# Side-chain requirements of a nanobody against GRB2

The site on growth factor receptor-bound protein 2 (GRB2) posed a mixed chemical problem. A binder had to satisfy the backbone of an exposed strand and cover a hydrophobic patch, while accommodating the charged lysine and arginine side chains around them.

Target sequence: MGSPKNYIEMKPHPWFFGKIPRAKAEEMLSKQRHDGAFLIRESESAPGDFSLSVKFGNDVQHFKVLRDGAGKYFLWVVKFNSLNELVDYHRSTSVSRNQQIFLRDIEQVPQQPTYVQALFDFD

Starting nanobody (VHH): EVQLVESGGGVVQPGGSLRLSCAASGFTISTYAMYWYRQAAGIERELIASISRDGIPNYVDSVKGRFTISRDNSENTMYLQMNSLRAEDTGLYYCAKIDPYYDKDTGFYLPIIYWGQGTLVTVSS

Co-folded model of the target and the binder:
Amino acid sequence: MGSPKNYIEMKPHPWFFGKIPRAKAEEMLSKQRHDGAFLIRESESAPGDFSLSVKFGNDVQHFKVLRDGAGKYFLWVVKFNSLNELVDYHRSTSVSRNQQIFLRDIEQVPQQPTYVQALFDFD
Amino acid sequence: EVQLVESGGGVVQPGGSLRLSCAASGFTISTYAMYWYRQAAGIERELIASISRDGIPNYVDSVKGRFTISRDNSENTMYLQMNSLRAEDTGLYYCAKIDPYYDKDTGFYLPIIYWGQGTLVTVSS
Repeated sequence: MGSPKNYIEMKPHPWFFGKIPRAKAEEMLSKQRHDGAFLIRESESAPGDFSLSVKFGNDVQHFKVLRDGAGKYFLWVVKFNSLNELVDYHRSTSVSRNQQIFLRDIEQVPQQPTYVQALFDFD
Repeated sequence: EVQLVESGGGVVQPGGSLRLSCAASGFTISTYAMYWYRQAAGIERELIASISRDGIPNYVDSVKGRFTISRDNSENTMYLQMNSLRAEDTGLYYCAKIDPYYDKDTGFYLPIIYWGQGTLVTVSS
């Protein structure tokens, strides 16, 4: 079933960057103008693990995306069935317990589909 | 030392009420968000209610309108008033404090969760 071209119909999220190194996430996010500019990246050393990287001031903070025994995603308390839901929740609820940091999409970065990762909207 | 002690659990008939208490020590309850979780047999703990440090409550859908979270800052104690109890509310109830932790070895922000011992609520028909 499924033509290979039908996988392109699952457009990538502007925030999913796949397996990029922490240093590259920091380089890209440091160029963003607004606090809360973010991306989700996949761990290079622990397949299936994800990280959230977020610009705040002159810094980039990294949060581990945790999984529970049922496979739900969370940063802190509230659990989600997908990375999409986790991200959307944190657009209006701070990702940080120390500062008020609300997620907002990156600007001025071309979004290229990553066909393999675009097929998996992580639930 | 952070300590949380739940109390107020017991056996109650469906439709009944219980008030749970979470006595906190080692920190000032009003300066942190606080949480109630419950655990039914064979299921992982689930969040059911929270209260922000500004006193704003939040509830999961299964308890909205039946449960009320509150706190008494002078007693350093959080409460969960449970009304219209159902059999599916049976479980071990925990209060929790969730602190940020920066793990310098991995460079990540992570939660550290402090749990109480739990208090058992049994709703039996």

All structures and binding outcomes described here were computed, not measured experimentally. Numbering is sequential along each chain and follows no antibody scheme.

CDR3 supplied most of the starting interface. Binder F108, Y109 and L110 lay along target strand Q61–K64, and the backbones of binder T106 and G107 hydrogen-bonded to target R22. Binder P100 and P111 both met target W76, while binder Y35, L47 and I98 gathered around target V77. Framework E44 hydrogen-bonded to the backbone of target G69, near the like charge of target D68. Each trial was made on, and compared with, the best design so far, called the working design.

## Trial 1: P100→W

P100→W in CDR3 was predicted to be harmful and was discarded. Proline had rested against target W76 and R97, whereas the tryptophan variant could not be placed reliably. Proline's compact ring restricts the backbone and may have held the loop in shape.

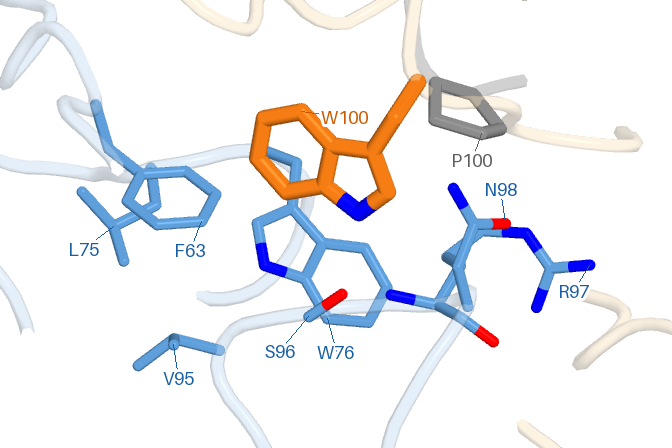
P100→W near target W76 and R97, with the old side chain in gray, the new one in orange and target residues in blue. Throughout, dashed lines are the polar contacts of just the one model drawn; the text follows the consensus of the predictions, so the two can differ.

## Trial 2: Y109→W

Y109→W in CDR3 was predicted to stabilize the complex and entered the working design. Tryptophan kept tyrosine's packing against target F63 and its main-chain hydrogen bond with H62. It gave up contact with target Q61 but gained a main-chain bond with K64. The broader aromatic ring may have seated the loop better along the strand.

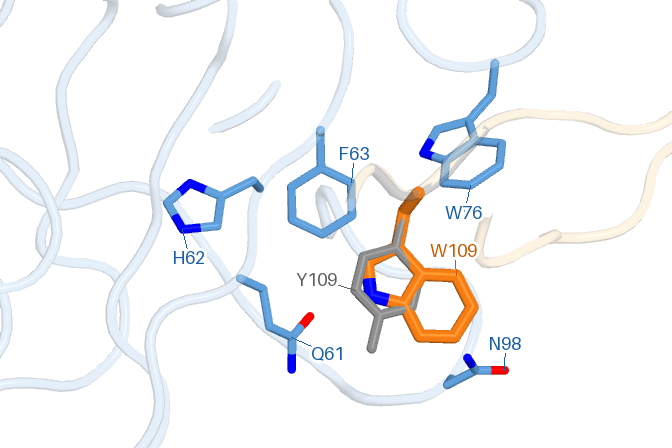
Y109→W beside target Q61, H62 and F63.

## Trial 3: F108→E + P111→L

Computed binding went down sharply with F108→E + P111→L, and neither CDR3 mutation was kept. Phenylalanine had covered target S51 and H62–K64, and proline had met target L66 and W76. No dependable arrangement emerged for the variant. Burying a carboxylate or loosening the loop could each have been costly.

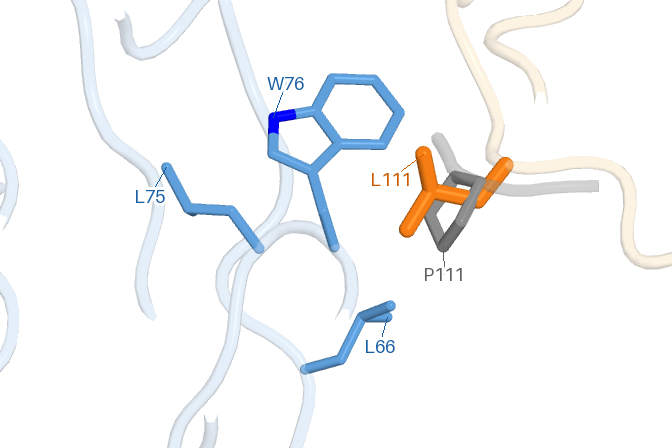
P111→L overlaid on the earlier design's pose, near target L66, L75 and W76.

## Trial 4: G107→A + W109→K

The CDR3 pair G107→A + W109→K was predicted to be very harmful and was dropped. Glycine's backbone had bonded to target R22, and tryptophan had lain against target F63, but the variant's position was uncertain. Alanine permits fewer backbone conformations, and lysine replaces a flat ring with a flexible, charged chain. Either could have been responsible.

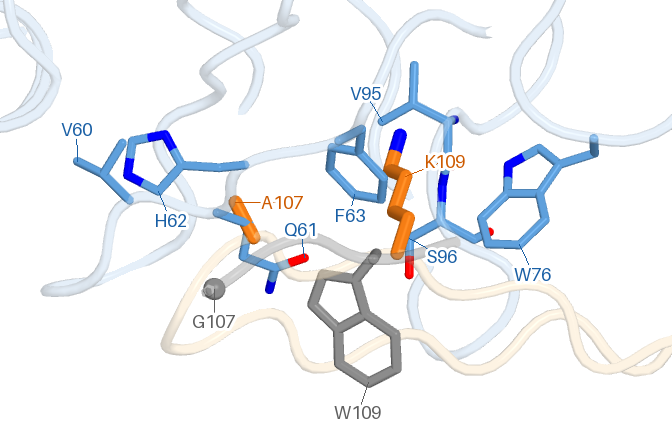
G107→A + W109→K overlaid on the earlier design's pose, near target Q61, H62 and F63.

## Trial 5: Y35→P + D99→T

Y35→P + D99→T was predicted to destabilize the complex and was not retained. In CDR1, Y35 had contacted target V77 and hydrogen-bonded to R97, while D99 in CDR3 had only grazed target W76. Neither replacement made a lasting contact, and binder W109 lost its backbone bond with target K64. Losing tyrosine seemed the likelier cause, although it was not tested alone.

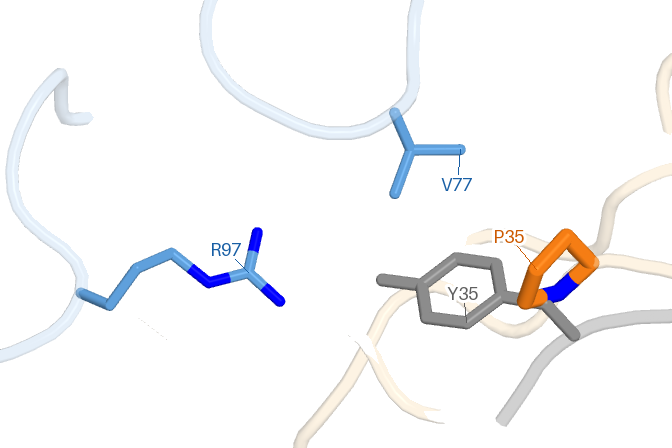
Y35→P beside target V77 and R97.

## Trial 6: P100→Y

With P100→Y, computed binding went down steeply, so proline stayed. Its contacts with target W76 and R97 gave way to a poorly defined complex. As with tryptophan, an aromatic ring apparently could not substitute for proline's geometry.

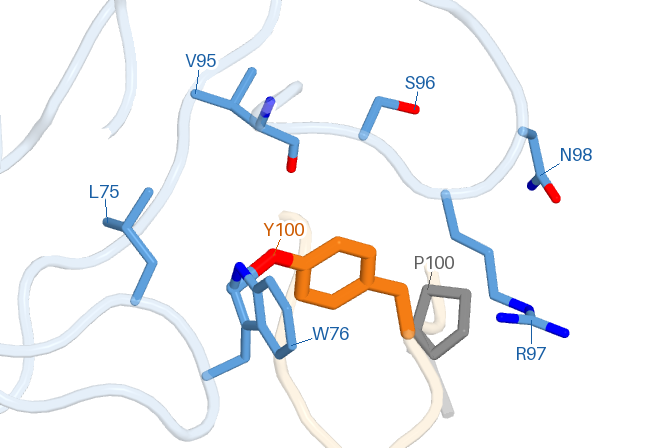
P100→Y near target W76, R97 and N98.

## Trial 7: P100→L + F108→M

P100→L + F108→M was predicted to destabilize the complex greatly and was rejected. The original rings had engaged target W76 and R97, and target S51 and H62–K64, respectively. Both replacements were hydrophobic but more flexible, and no trustworthy contacts could be assigned. Hydrophobicity alone seemed insufficient at one or both positions.

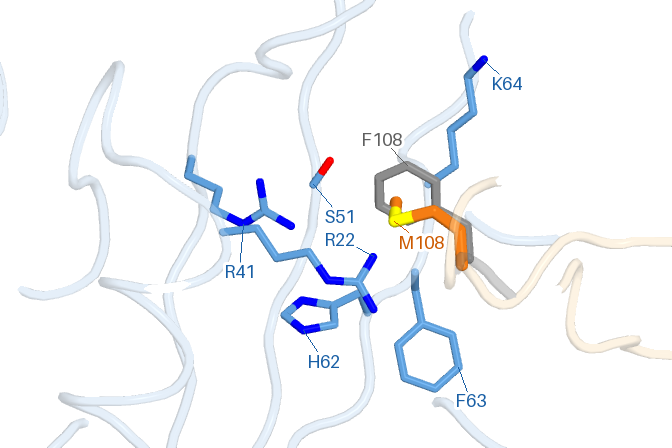
F108→M near target S51, H62, F63 and K64.

## Trial 8: F108→L

Computed binding went up with F108→L, which joined W109 in the working design. Leucine still met target H62 and K64 but no longer reached S51 or F63, and binder L110 lost its packing against target K64. These losses did not explain the gain, although a compact, branched side chain may have fitted the strand more comfortably.

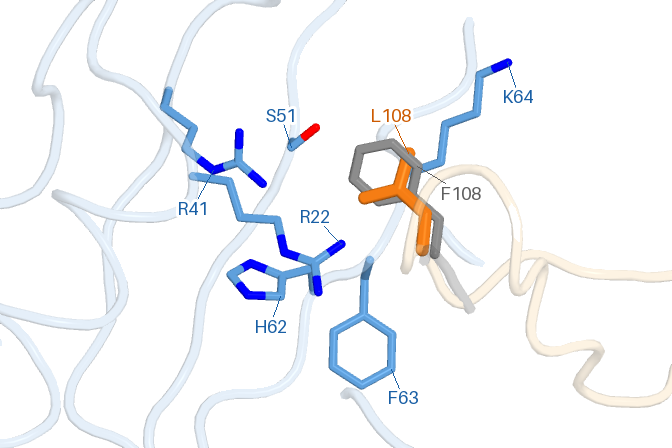
F108→L near target S51, H62, F63 and K64.

## Trial 9: T31→E

T31→E in CDR1 was predicted to be harmless but offered no advantage, so T31 remained. Neither residue engaged the target consistently, and the added charge probably faced solvent.

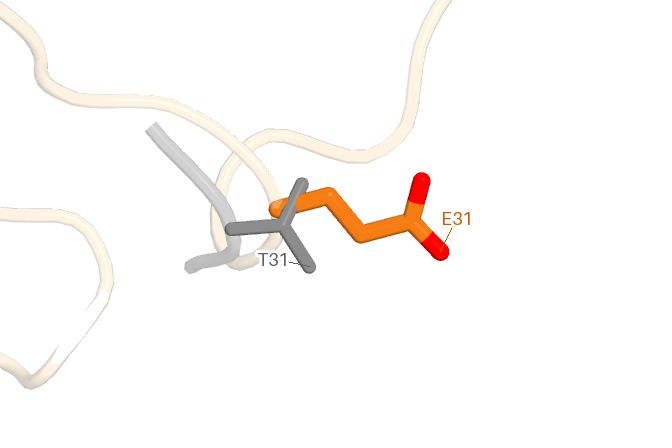
T31→E, with no target residue close enough to draw.

## Trial 10: P100→N

P100→N was predicted to be strongly harmful and was set aside. Proline's packing against target W76 and R97 had no reliable counterpart in the variant. Because asparagine is fairly small, excess bulk was unlikely to explain every loss here. The common feature was removal of the constrained ring.

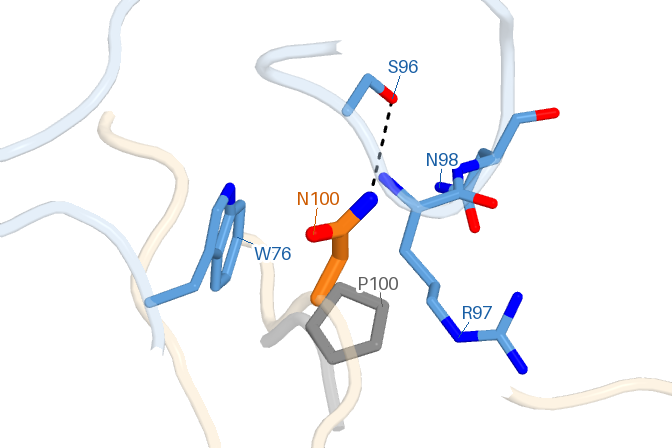
P100→N beside target W76, S96, R97 and N98.

## Trial 11: P111→H

A large destabilization was predicted for P111→H, leaving the working design unchanged. This CDR3 proline had nestled against target L66 and W76, whereas the histidine variant found no convincing placement. A larger, polar ring may have suited that nonpolar surface poorly while also freeing the backbone.

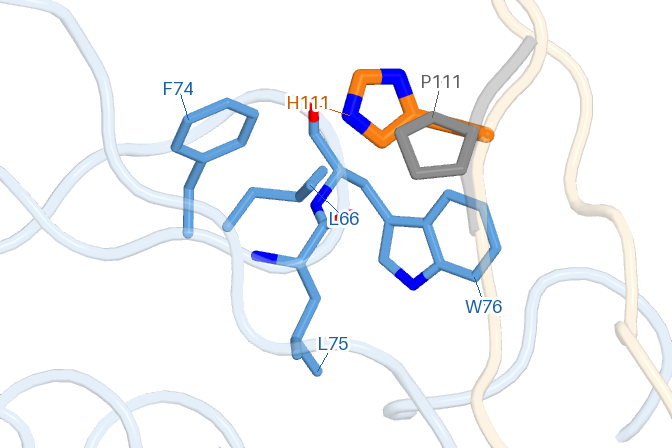
P111→H overlaid on the earlier design's pose, near target L66, F74, L75 and W76.

## Trial 12: D99→E + L108→F

Computed binding went down with D99→E + L108→F, and neither mutation was adopted. Glutamate, like aspartate, only brushed target W76. Phenylalanine regained target S51 and F63, and binder L110 again met target K64, while a backbone hydrogen bond that binder I98 made to target R97 in the working design disappeared. The result was consistent with a preference for L108, though E99 may have contributed.

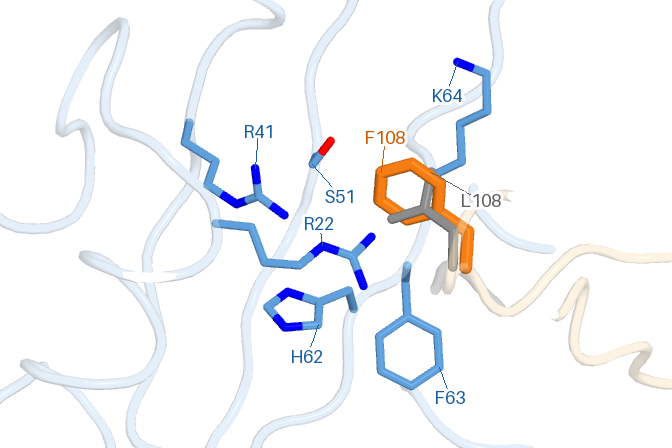
L108→F near target S51, H62, F63 and K64.

## Trial 13: P111→F

P111→F was predicted to be highly harmful and was not kept. Without proline against target L66 and W76, the binding geometry was again uncertain. Phenylalanine is nonpolar, so its result alongside histidine's suggested that size or backbone shape mattered beyond polarity.

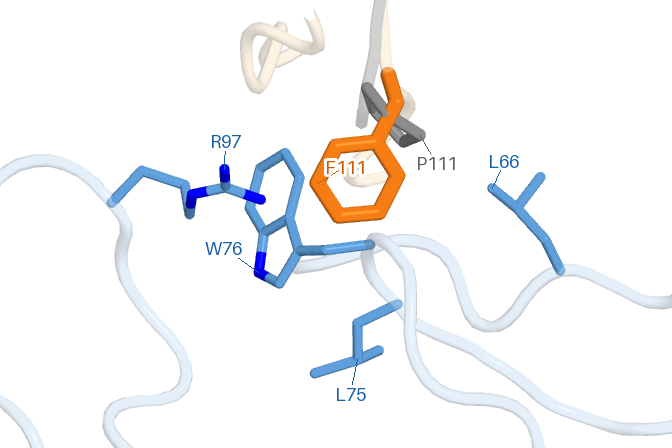
P111→F overlaid on the earlier design's pose, near target L66, L75 and W76.

## Trial 14: W109→L

W109→L sent computed binding far down, so tryptophan was retained. Leucine preserved the backbone bonds with target H62 and K64 and contacted Q61 and F63, but the nanobody shifted on the target. The contacts alone did not account for the loss. A broad aromatic face may have helped to orient the loop.

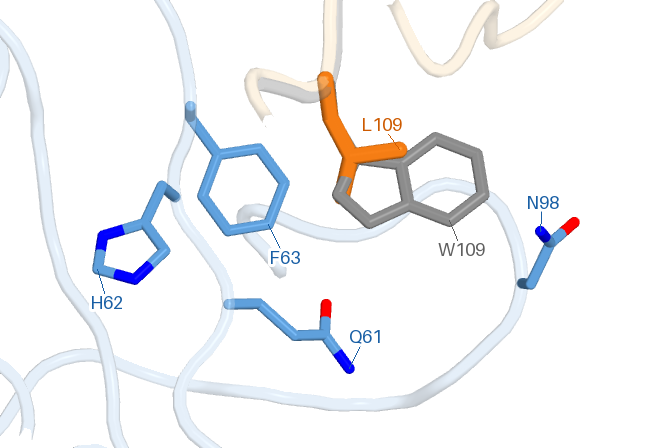
W109→L beside target Q61, H62 and F63.

## Trial 15: I98→V + I113→F

I98→V + I113→F was predicted to be helpful, and both CDR3 mutations entered the working design. Binder position 98 exchanged its backbone bond to target R97 for packing against V77. I113 had made no persistent contact, whereas F113 lightly touched target F74, W76 and V77. Binder E44 and P111 also gained packing against target G69 and L75, respectively. The pair may have settled the nanobody against the hydrophobic patch, but neither mutation could be credited separately.

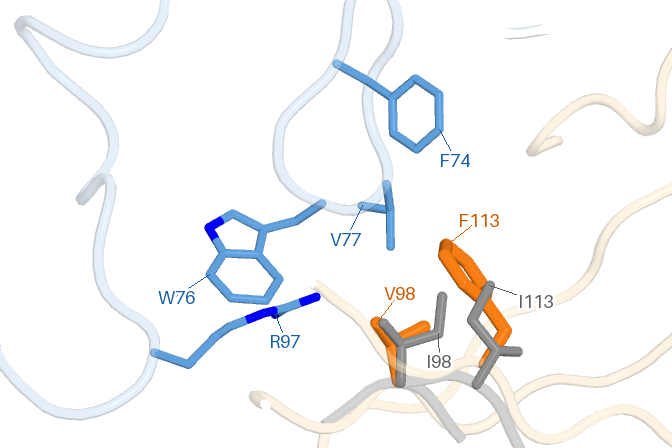
I98→V + I113→F near target F74, W76, V77 and R97.

## Trial 16: W109→S

W109→S was predicted to destabilize the complex severely and was discarded. Tryptophan had covered target F63 and paired with the backbone of H62 and K64, while the serine variant could not be positioned with confidence. Serine presumably offered too little surface to support that arrangement.

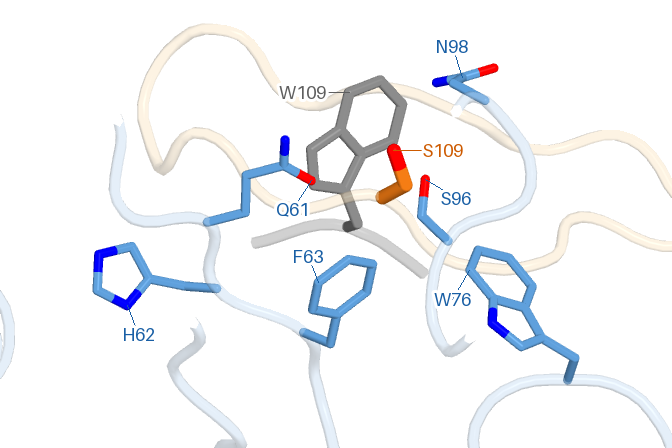
W109→S overlaid on the earlier design's pose, near target Q61, H62 and F63.

## Final design: I98→V + F108→L + Y109→W + I113→F

The best design came from trial 15. Its computed binding was far above that of the starting nanobody, and its interface was predicted with confidence.

Final sequence: EVQLVESGGGVVQPGGSLRLSCAASGFTISTYAMYWYRQAAGIERELIASISRDGIPNYVDSVKGRFTISRDNSENTMYLQMNSLRAEDTGLYYCAKVDPYYDKDTGLWLPIFYWGQGTLVTVSS

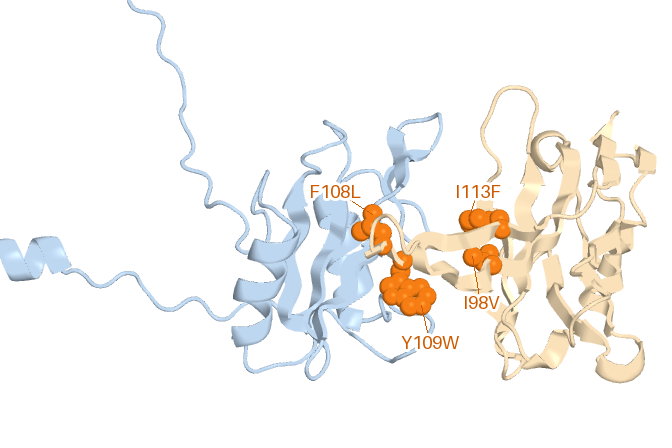
The final complex, with the target in pale blue, the binder in pale orange and side chains that differ from the start as orange spheres.

## What the predictions favored

Along the target strand, the predictions favored backbone pairing supported by well-fitted side chains. Binder position 109 did best with a large aromatic against target F63, tryptophan ahead of tyrosine. At binder position 108, leucine against target H62 and K64 outperformed phenylalanine despite touching less of the target.

Around target W76 and V77, the favored binder kept P100 and P111 and carried V98 together with F113. It also retained Y35, which was replaced only as part of a pair. Binder E44, L47, T106 and G107 made further contacts whose individual importance was untested.

The predictions argued against aromatic or polar replacements for either proline, and against leucine or serine at binder position 109. Adding charge away from the interface brought nothing. Overall, they favored a proline-constrained CDR3 that paired with the target strand, with a compact aliphatic side chain at 108 and a broad aromatic one at 109.